# Minibinder changes against a CRM domain-containing protein

The target was a CRM domain-containing protein from Bacillota.

Target sequence: MLTSKQKKYLKSEAHALKPIFQVGKDGVGMKQANSINDALKAKELIKVKLLDTCPQTVNEAALEISRLTKAEVVHIIGHTIILYKASEKGIYQI

Starting binder: SEEVDRLLDEAKQFLRAAIDALNRARTARSLRRVRRRVRRNHDDFKRRAALLGPDEDLRQADLFFRALLKQLTKRVRAAEAAEQ

Predicted complex (target, then binder):
Amino acid sequence: MLTSKQKKYLKSEAHALKPIFQVGKDGVGMKQANSINDALKAKELIKVKLLDTCPQTVNEAALEISRLTKAEVVHIIGHTIILYKASEKGIYQI
Amino acid sequence: SEEVDRLLDEAKQFLRAAIDALNRARTARSLRRVRRRVRRNHDDFKRRAALLGPDEDLRQADLFFRALLKQLTKRVRAAEAAEQ
């Protein structure tokens, strides 16, 4: 589990990233979670953007992603969720 | 500040454990037990956060507690309906 220091580090690293996944009218379910988890395995740190059509609030979506993928929520800004999950690649200094 | 960081770390540790317990819970009774623990921890978090003043990270943690409680209530209701 990430400390506040580790989250600050990852938040800084995420600044230049663009969202690579968008969540629309279907919200976060198992299909979306599986795709997000695949992206986390490849990149460890990603941004997910909620479209206006998403029926969940950003905090509800973040909770559901965290529950289904075991990813850590690094930060939420507007409708964008920053997620981290360690992989064997060790891309970030955790 | 150091006190804000400590409170946030404690909250995150608790929230991870609560999410894991939510995932394991099979019955309305177990879900209600998880919800009670989250409510108590959320109340404690709010009291301690109030002593530290406004902070964006504390505000986000509060919203996450609220989202978790909302989901727990939905899960409790669904489990109660299935068990009647």

Every structure and binding outcome described here was predicted by computation, not measured.

## The target helix from N59 to R67

The first candidate was L22M/N41D. Binder L22, on helix 1, only grazed target R67, and N41, on helix 2, had no consistent target contact. Applied to the starting binder, the pair was predicted to be detrimental to binding and was dropped. The new residues engaged the target no more than the old, while binder A67 lost contact with target E60. These contacts did not show which change was responsible.

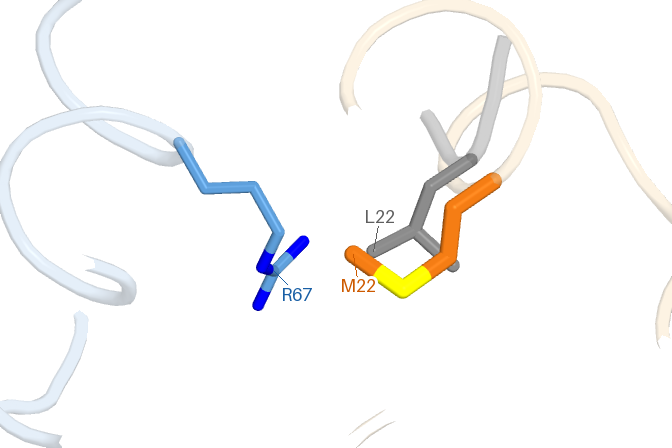
L22M beside target R67, with the old side chain gray, the new one orange and the target blue. Here and below, any dashes link polar atoms that lie close in one sampled model; the text follows the consensus of the predictions, so the two can differ.

A67Y/K70D changed helix 3, where A67 rested against target N59 and E60, and K70 formed a salt bridge with that glutamate. The modelled binder held the target far more loosely, so the start remained the working design. No reliable bound arrangement emerged. A bulky tyrosine may have crowded the interface, or the aspartate may have repelled target E60.

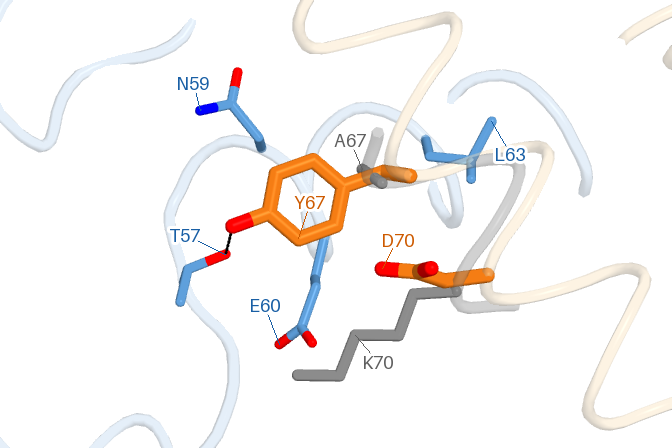
A67Y/K70D with target T57, N59, E60 and L63.

## The target's N-terminus and the binder's basic residues

In K12A/R75N, both replaced residues had sat near positive charges: binder K12 lay against target M1 and K7, and binder R75 was close to target R67. The pair was predicted to favor complex formation strongly, and this candidate became the working design. A12 only brushed its former neighbors, and N75 had no lasting contact. Target S4 gained a hydrogen bond from binder D5 and lost one from D9, and binder Q71 lost its bond to target E64. Relief of charge repulsion was the likely benefit, though neither change was tried alone.

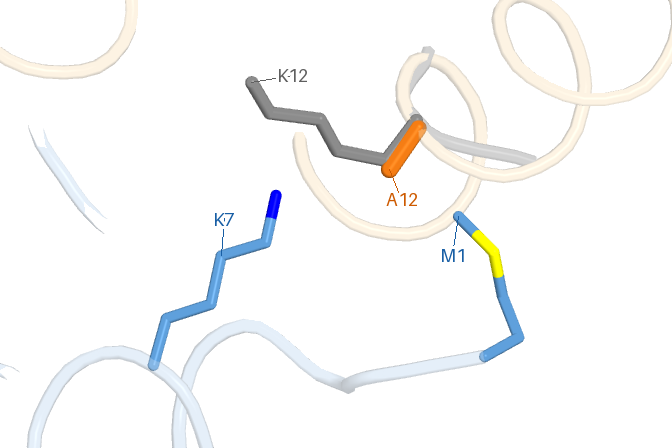
K12A with target M1 and K7.

R66Q replaced a helix 3 arginine that made no regular contact with the target. It was expected to come out level with the working design and was not kept. The glutamine also stayed clear, suggesting that this charge was too remote to matter.

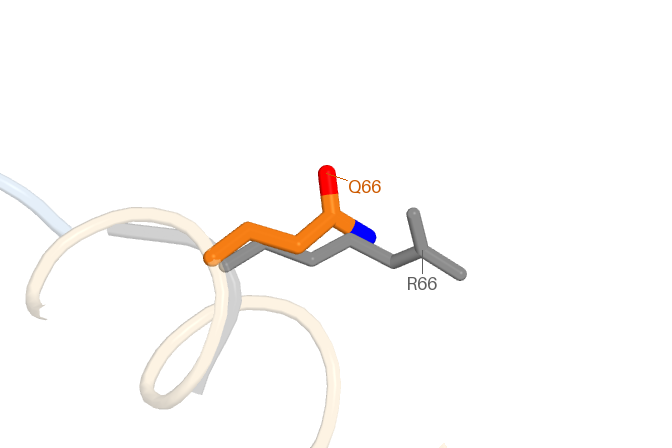
R66Q, with no target residue near enough to draw.

## Helices 1 and 3 around target R67

Next came N23H/A67I. Binder N23 had hydrogen-bonded to both the backbone and side chain of target R67, while binder A67 touched target N59 and E60. The pair was predicted to be highly detrimental to binding and was discarded. H23 scarcely reached the arginine, I67 lay against target E60 and L63, and binder R16 gained a salt bridge to target E72. Lost hydrogen bonds, added bulk or both could have caused the decline.

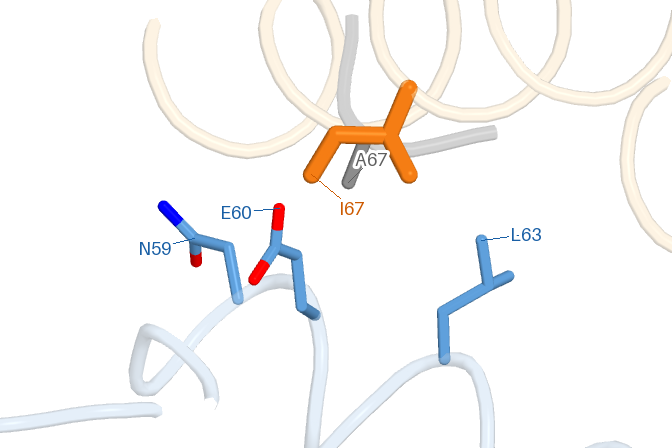
A67I with target N59, E60 and L63.

Q71K changed a helix 3 glutamine that leaned on target L63. Afterward, the binder was predicted to hold the target more tightly, and the change joined the working design. K71 stretched across target L63, E64 and R67 and formed a salt bridge with E64. The broader packing, perhaps helped by the charge pairing, apparently outweighed its nearness to the positive arginine.

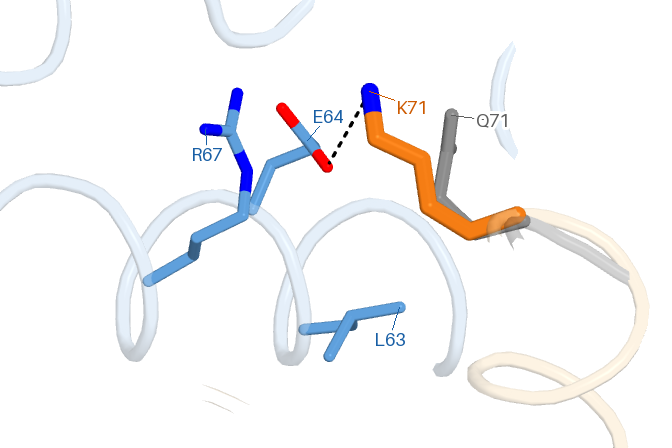
Q71K with target L63, E64 and R67.

N23L replaced the binder asparagine that hydrogen-bonded to target R67. In the prediction it strongly disfavored complex formation, and N23 stayed. Leucine still touched the arginine, but its side chain could not form hydrogen bonds, which probably explained the loss. Other contacts also disappeared, including the bond from binder R16 to the backbone of target S66.

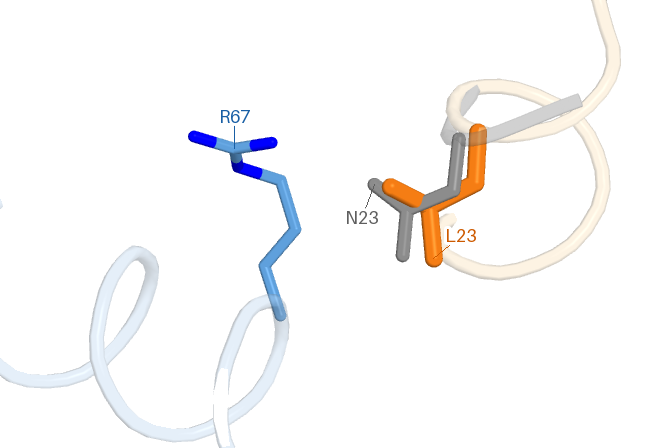
N23L with target R67.

A78L enlarged a residue near the end of helix 3 that had no persistent target partner. It was expected to finish even with the working design and was left out. The leucine found no partner either, so its extra hydrophobic surface presumably went unused.

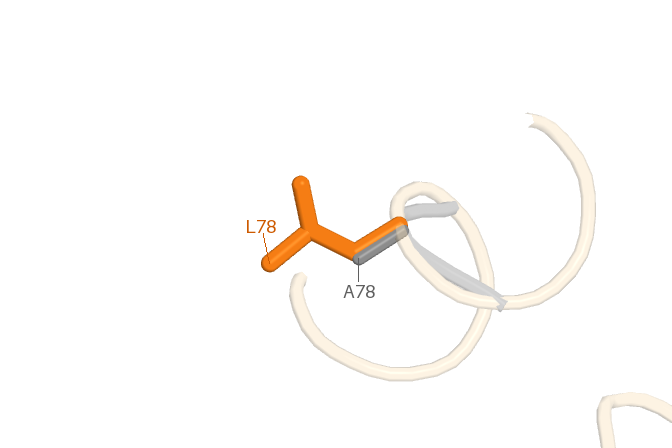
A78L, with no target residue within drawing range.

K71F replaced the binder lysine that spanned target L63, E64 and R67. Applied to the working design, it was predicted to be neutral for binding, and K71 was retained. Phenylalanine kept the contacts with target L63 and R67 without the salt bridge, while binder A67 slipped off target E60. Packing and the removal of a charge near the arginine may have made up for the lost pairing.

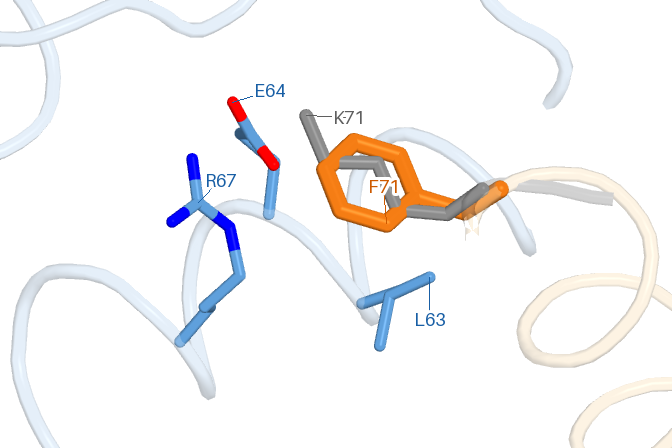
K71F with target L63, E64 and R67.

## Helix 3 against target N59 to L63

L63P/F64W altered binder L63, which skimmed target N59, and binder F64, which sat on target A62 and L63. The modelled binder then held on far more loosely than the working design, and the pair was set aside. P63 met target N59 and W64 additionally reached target V73, but binder D5 and L8 lost interactions with target S4. Proline lacks the backbone hydrogen a helix needs and may have distorted helix 3, although the tryptophan's bulk could also have contributed.

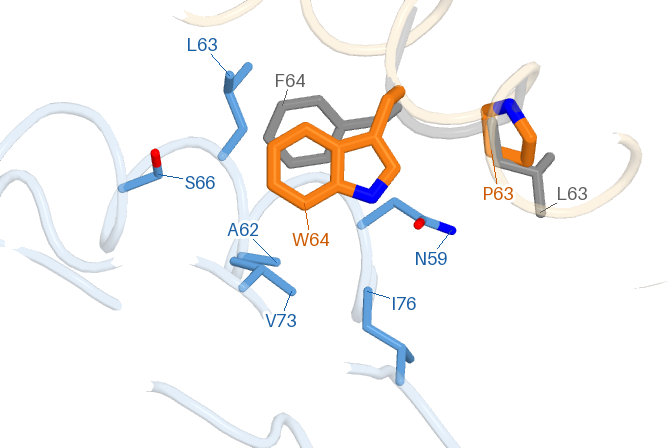
L63P/F64W with target N59, A62, L63, S66, V73 and I76.

A67F put a ring in place of the binder methyl group beside target N59 and E60. It was computed to disfavor complex formation strongly and was rejected. F67 added contact with target L63, but on helix 1, R16 lost its bonds to the backbone of target S66 and A71, and I19 left target R67. The ring probably wedged the binder out of position.

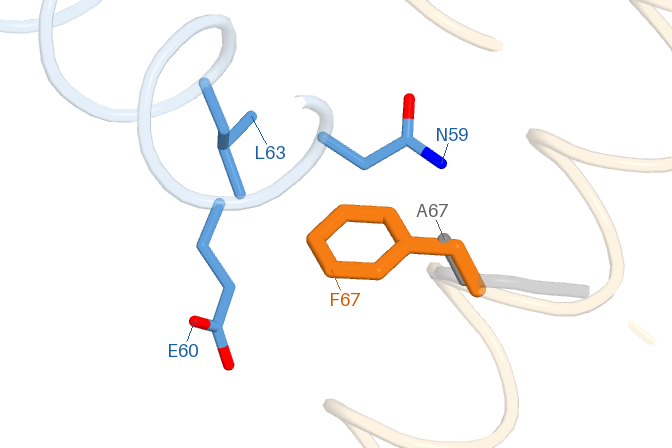
A67F with target N59, E60 and L63, the old binder overlaid on the new pose.

A67V/K71G changed that same alanine, along with the lysine lying across target L63, E64 and R67. The candidate was expected to come out level with the working design and was not adopted. V67 touched target N59, E60 and L63, G71 made no stable contact, and binder F64 gained target V73 and I76. Valine seemed small enough to fit, and the added packing may have offset the missing lysine.

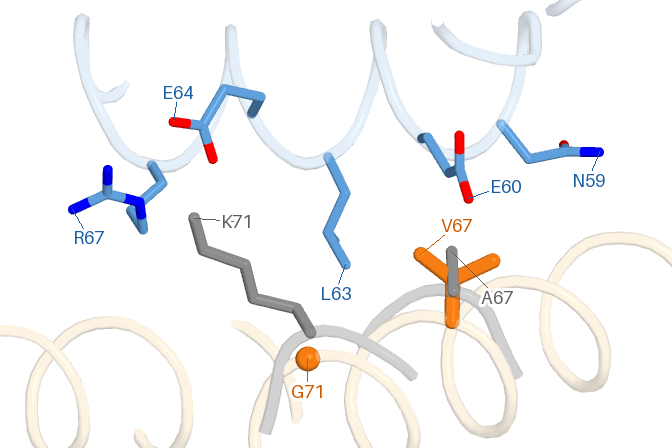
A67V/K71G with target N59, E60, L63, E64 and R67.

## The ends of the target helix and the neighboring strand

N23D put a negative charge on the binder residue that hydrogen-bonded to target R67. It was predicted to be neutral for binding, so the working design stood. D23 traded those bonds for a salt bridge with the arginine, while target K70 paired with binder D20 and came near the like-charged binder R16. Unlike leucine, aspartate preserved a polar partnership, which likely explained why it was tolerated.

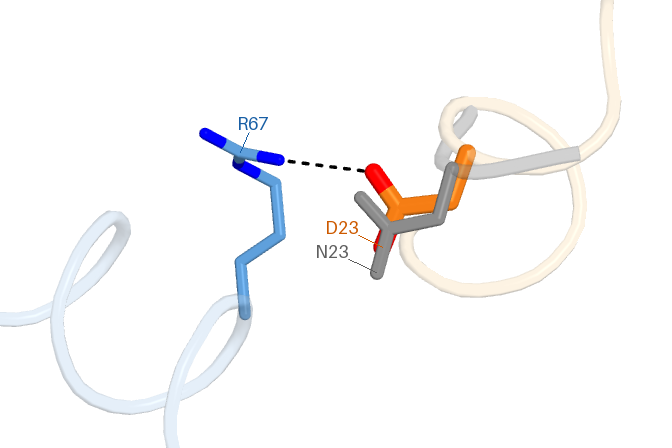
N23D with target R67.

Q60V changed a helix 3 glutamine resting on I76 in the target's strand. After this change, the binder was predicted to grip more loosely, and Q60 was kept. Valine still touched target I76, binder E56 gained a hydrogen bond to target H75, and binder F64 reached target V73. The contacts did not explain the decline, though valine's weak preference for helices was one possibility.

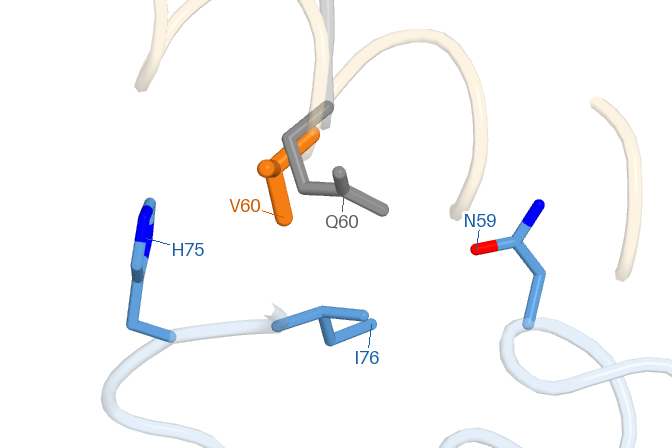
Q60V with target N59, H75 and I76.

L22Y/Q60M replaced binder L22, at the fringe of target R67, and binder Q60, against target I76. The pair was predicted to disfavor complex formation and was not carried forward. Y22 settled against the arginine and M60 kept the isoleucine contact, but binder K71 no longer lay on target L63 and R67. Tyrosine may have disturbed that packing, or position 60 may have preferred a polar side chain.

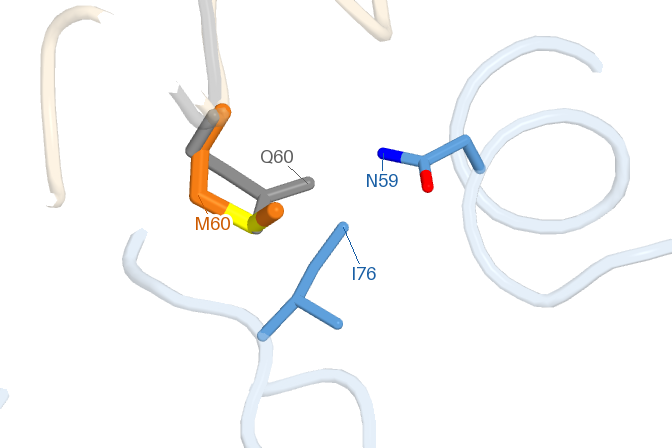
Q60M with target N59 and I76.

L63K replaced the binder leucine that lightly touched target N59. It was expected to finish level with the working design and was not taken up. Lysine made fuller contact with that asparagine, while binder L8 lost touch with target S4. The position apparently did not need a hydrophobic residue.

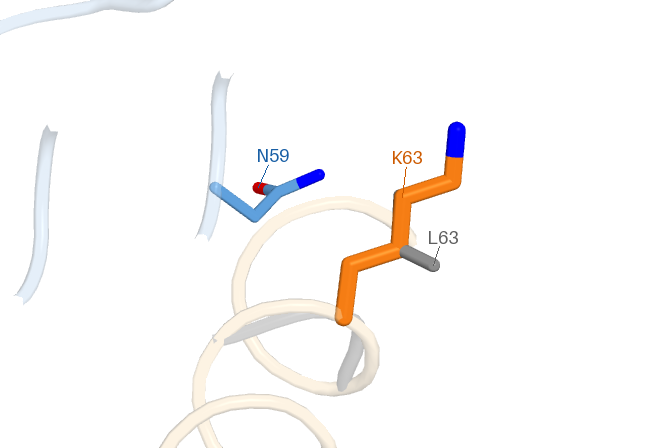
Binder L63K with target N59.

## The whole interface

The best design carried K12A/Q71K/R75N. It was predicted to bind far better than the start, with a confidently modelled interface.

Final binder: SEEVDRLLDEAAQFLRAAIDALNRARTARSLRRVRRRVRRNHDDFKRRAALLGPDEDLRQADLFFRALLKKLTKNVRAAEAAEQ

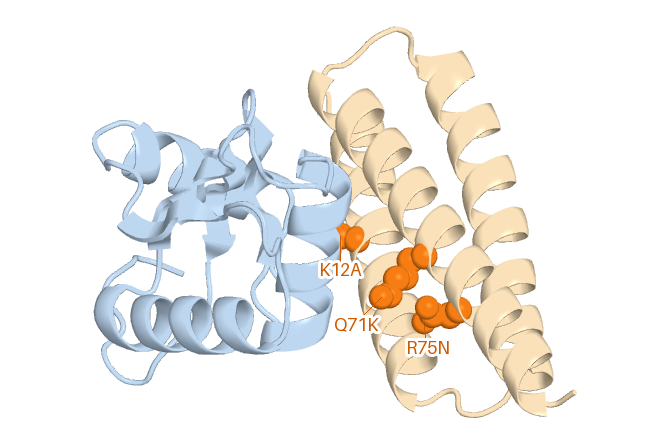
The final complex, with the target pale blue, the binder pale orange and the side chains changed by K12A/Q71K/R75N as orange spheres.

The predictions favored a binder whose helix 1 supplied polar anchors: D5 and D9 at target S4, D5 also at target K8, and R16 at target S66 and A71. Binder position 23 needed a polar partner for target R67, either asparagine or aspartate. Hydrophobic binder residues I19, F64 and L68 gathered around target L63, and binder K70 paired with target E60, although none of these was varied alone.

On helix 3, the predictions favored glutamine at 60, a small residue at 67, and lysine or phenylalanine over glutamine at 71. Replacing the positive residues at binder 12 and 75 together gave the largest predicted gain, while the changes at 66 and 78 offered nothing. The choices to avoid were leucine at 23, a bulky side chain at 67 and, less certainly because they came paired with other changes, proline within helix 3 or an acid facing target E60.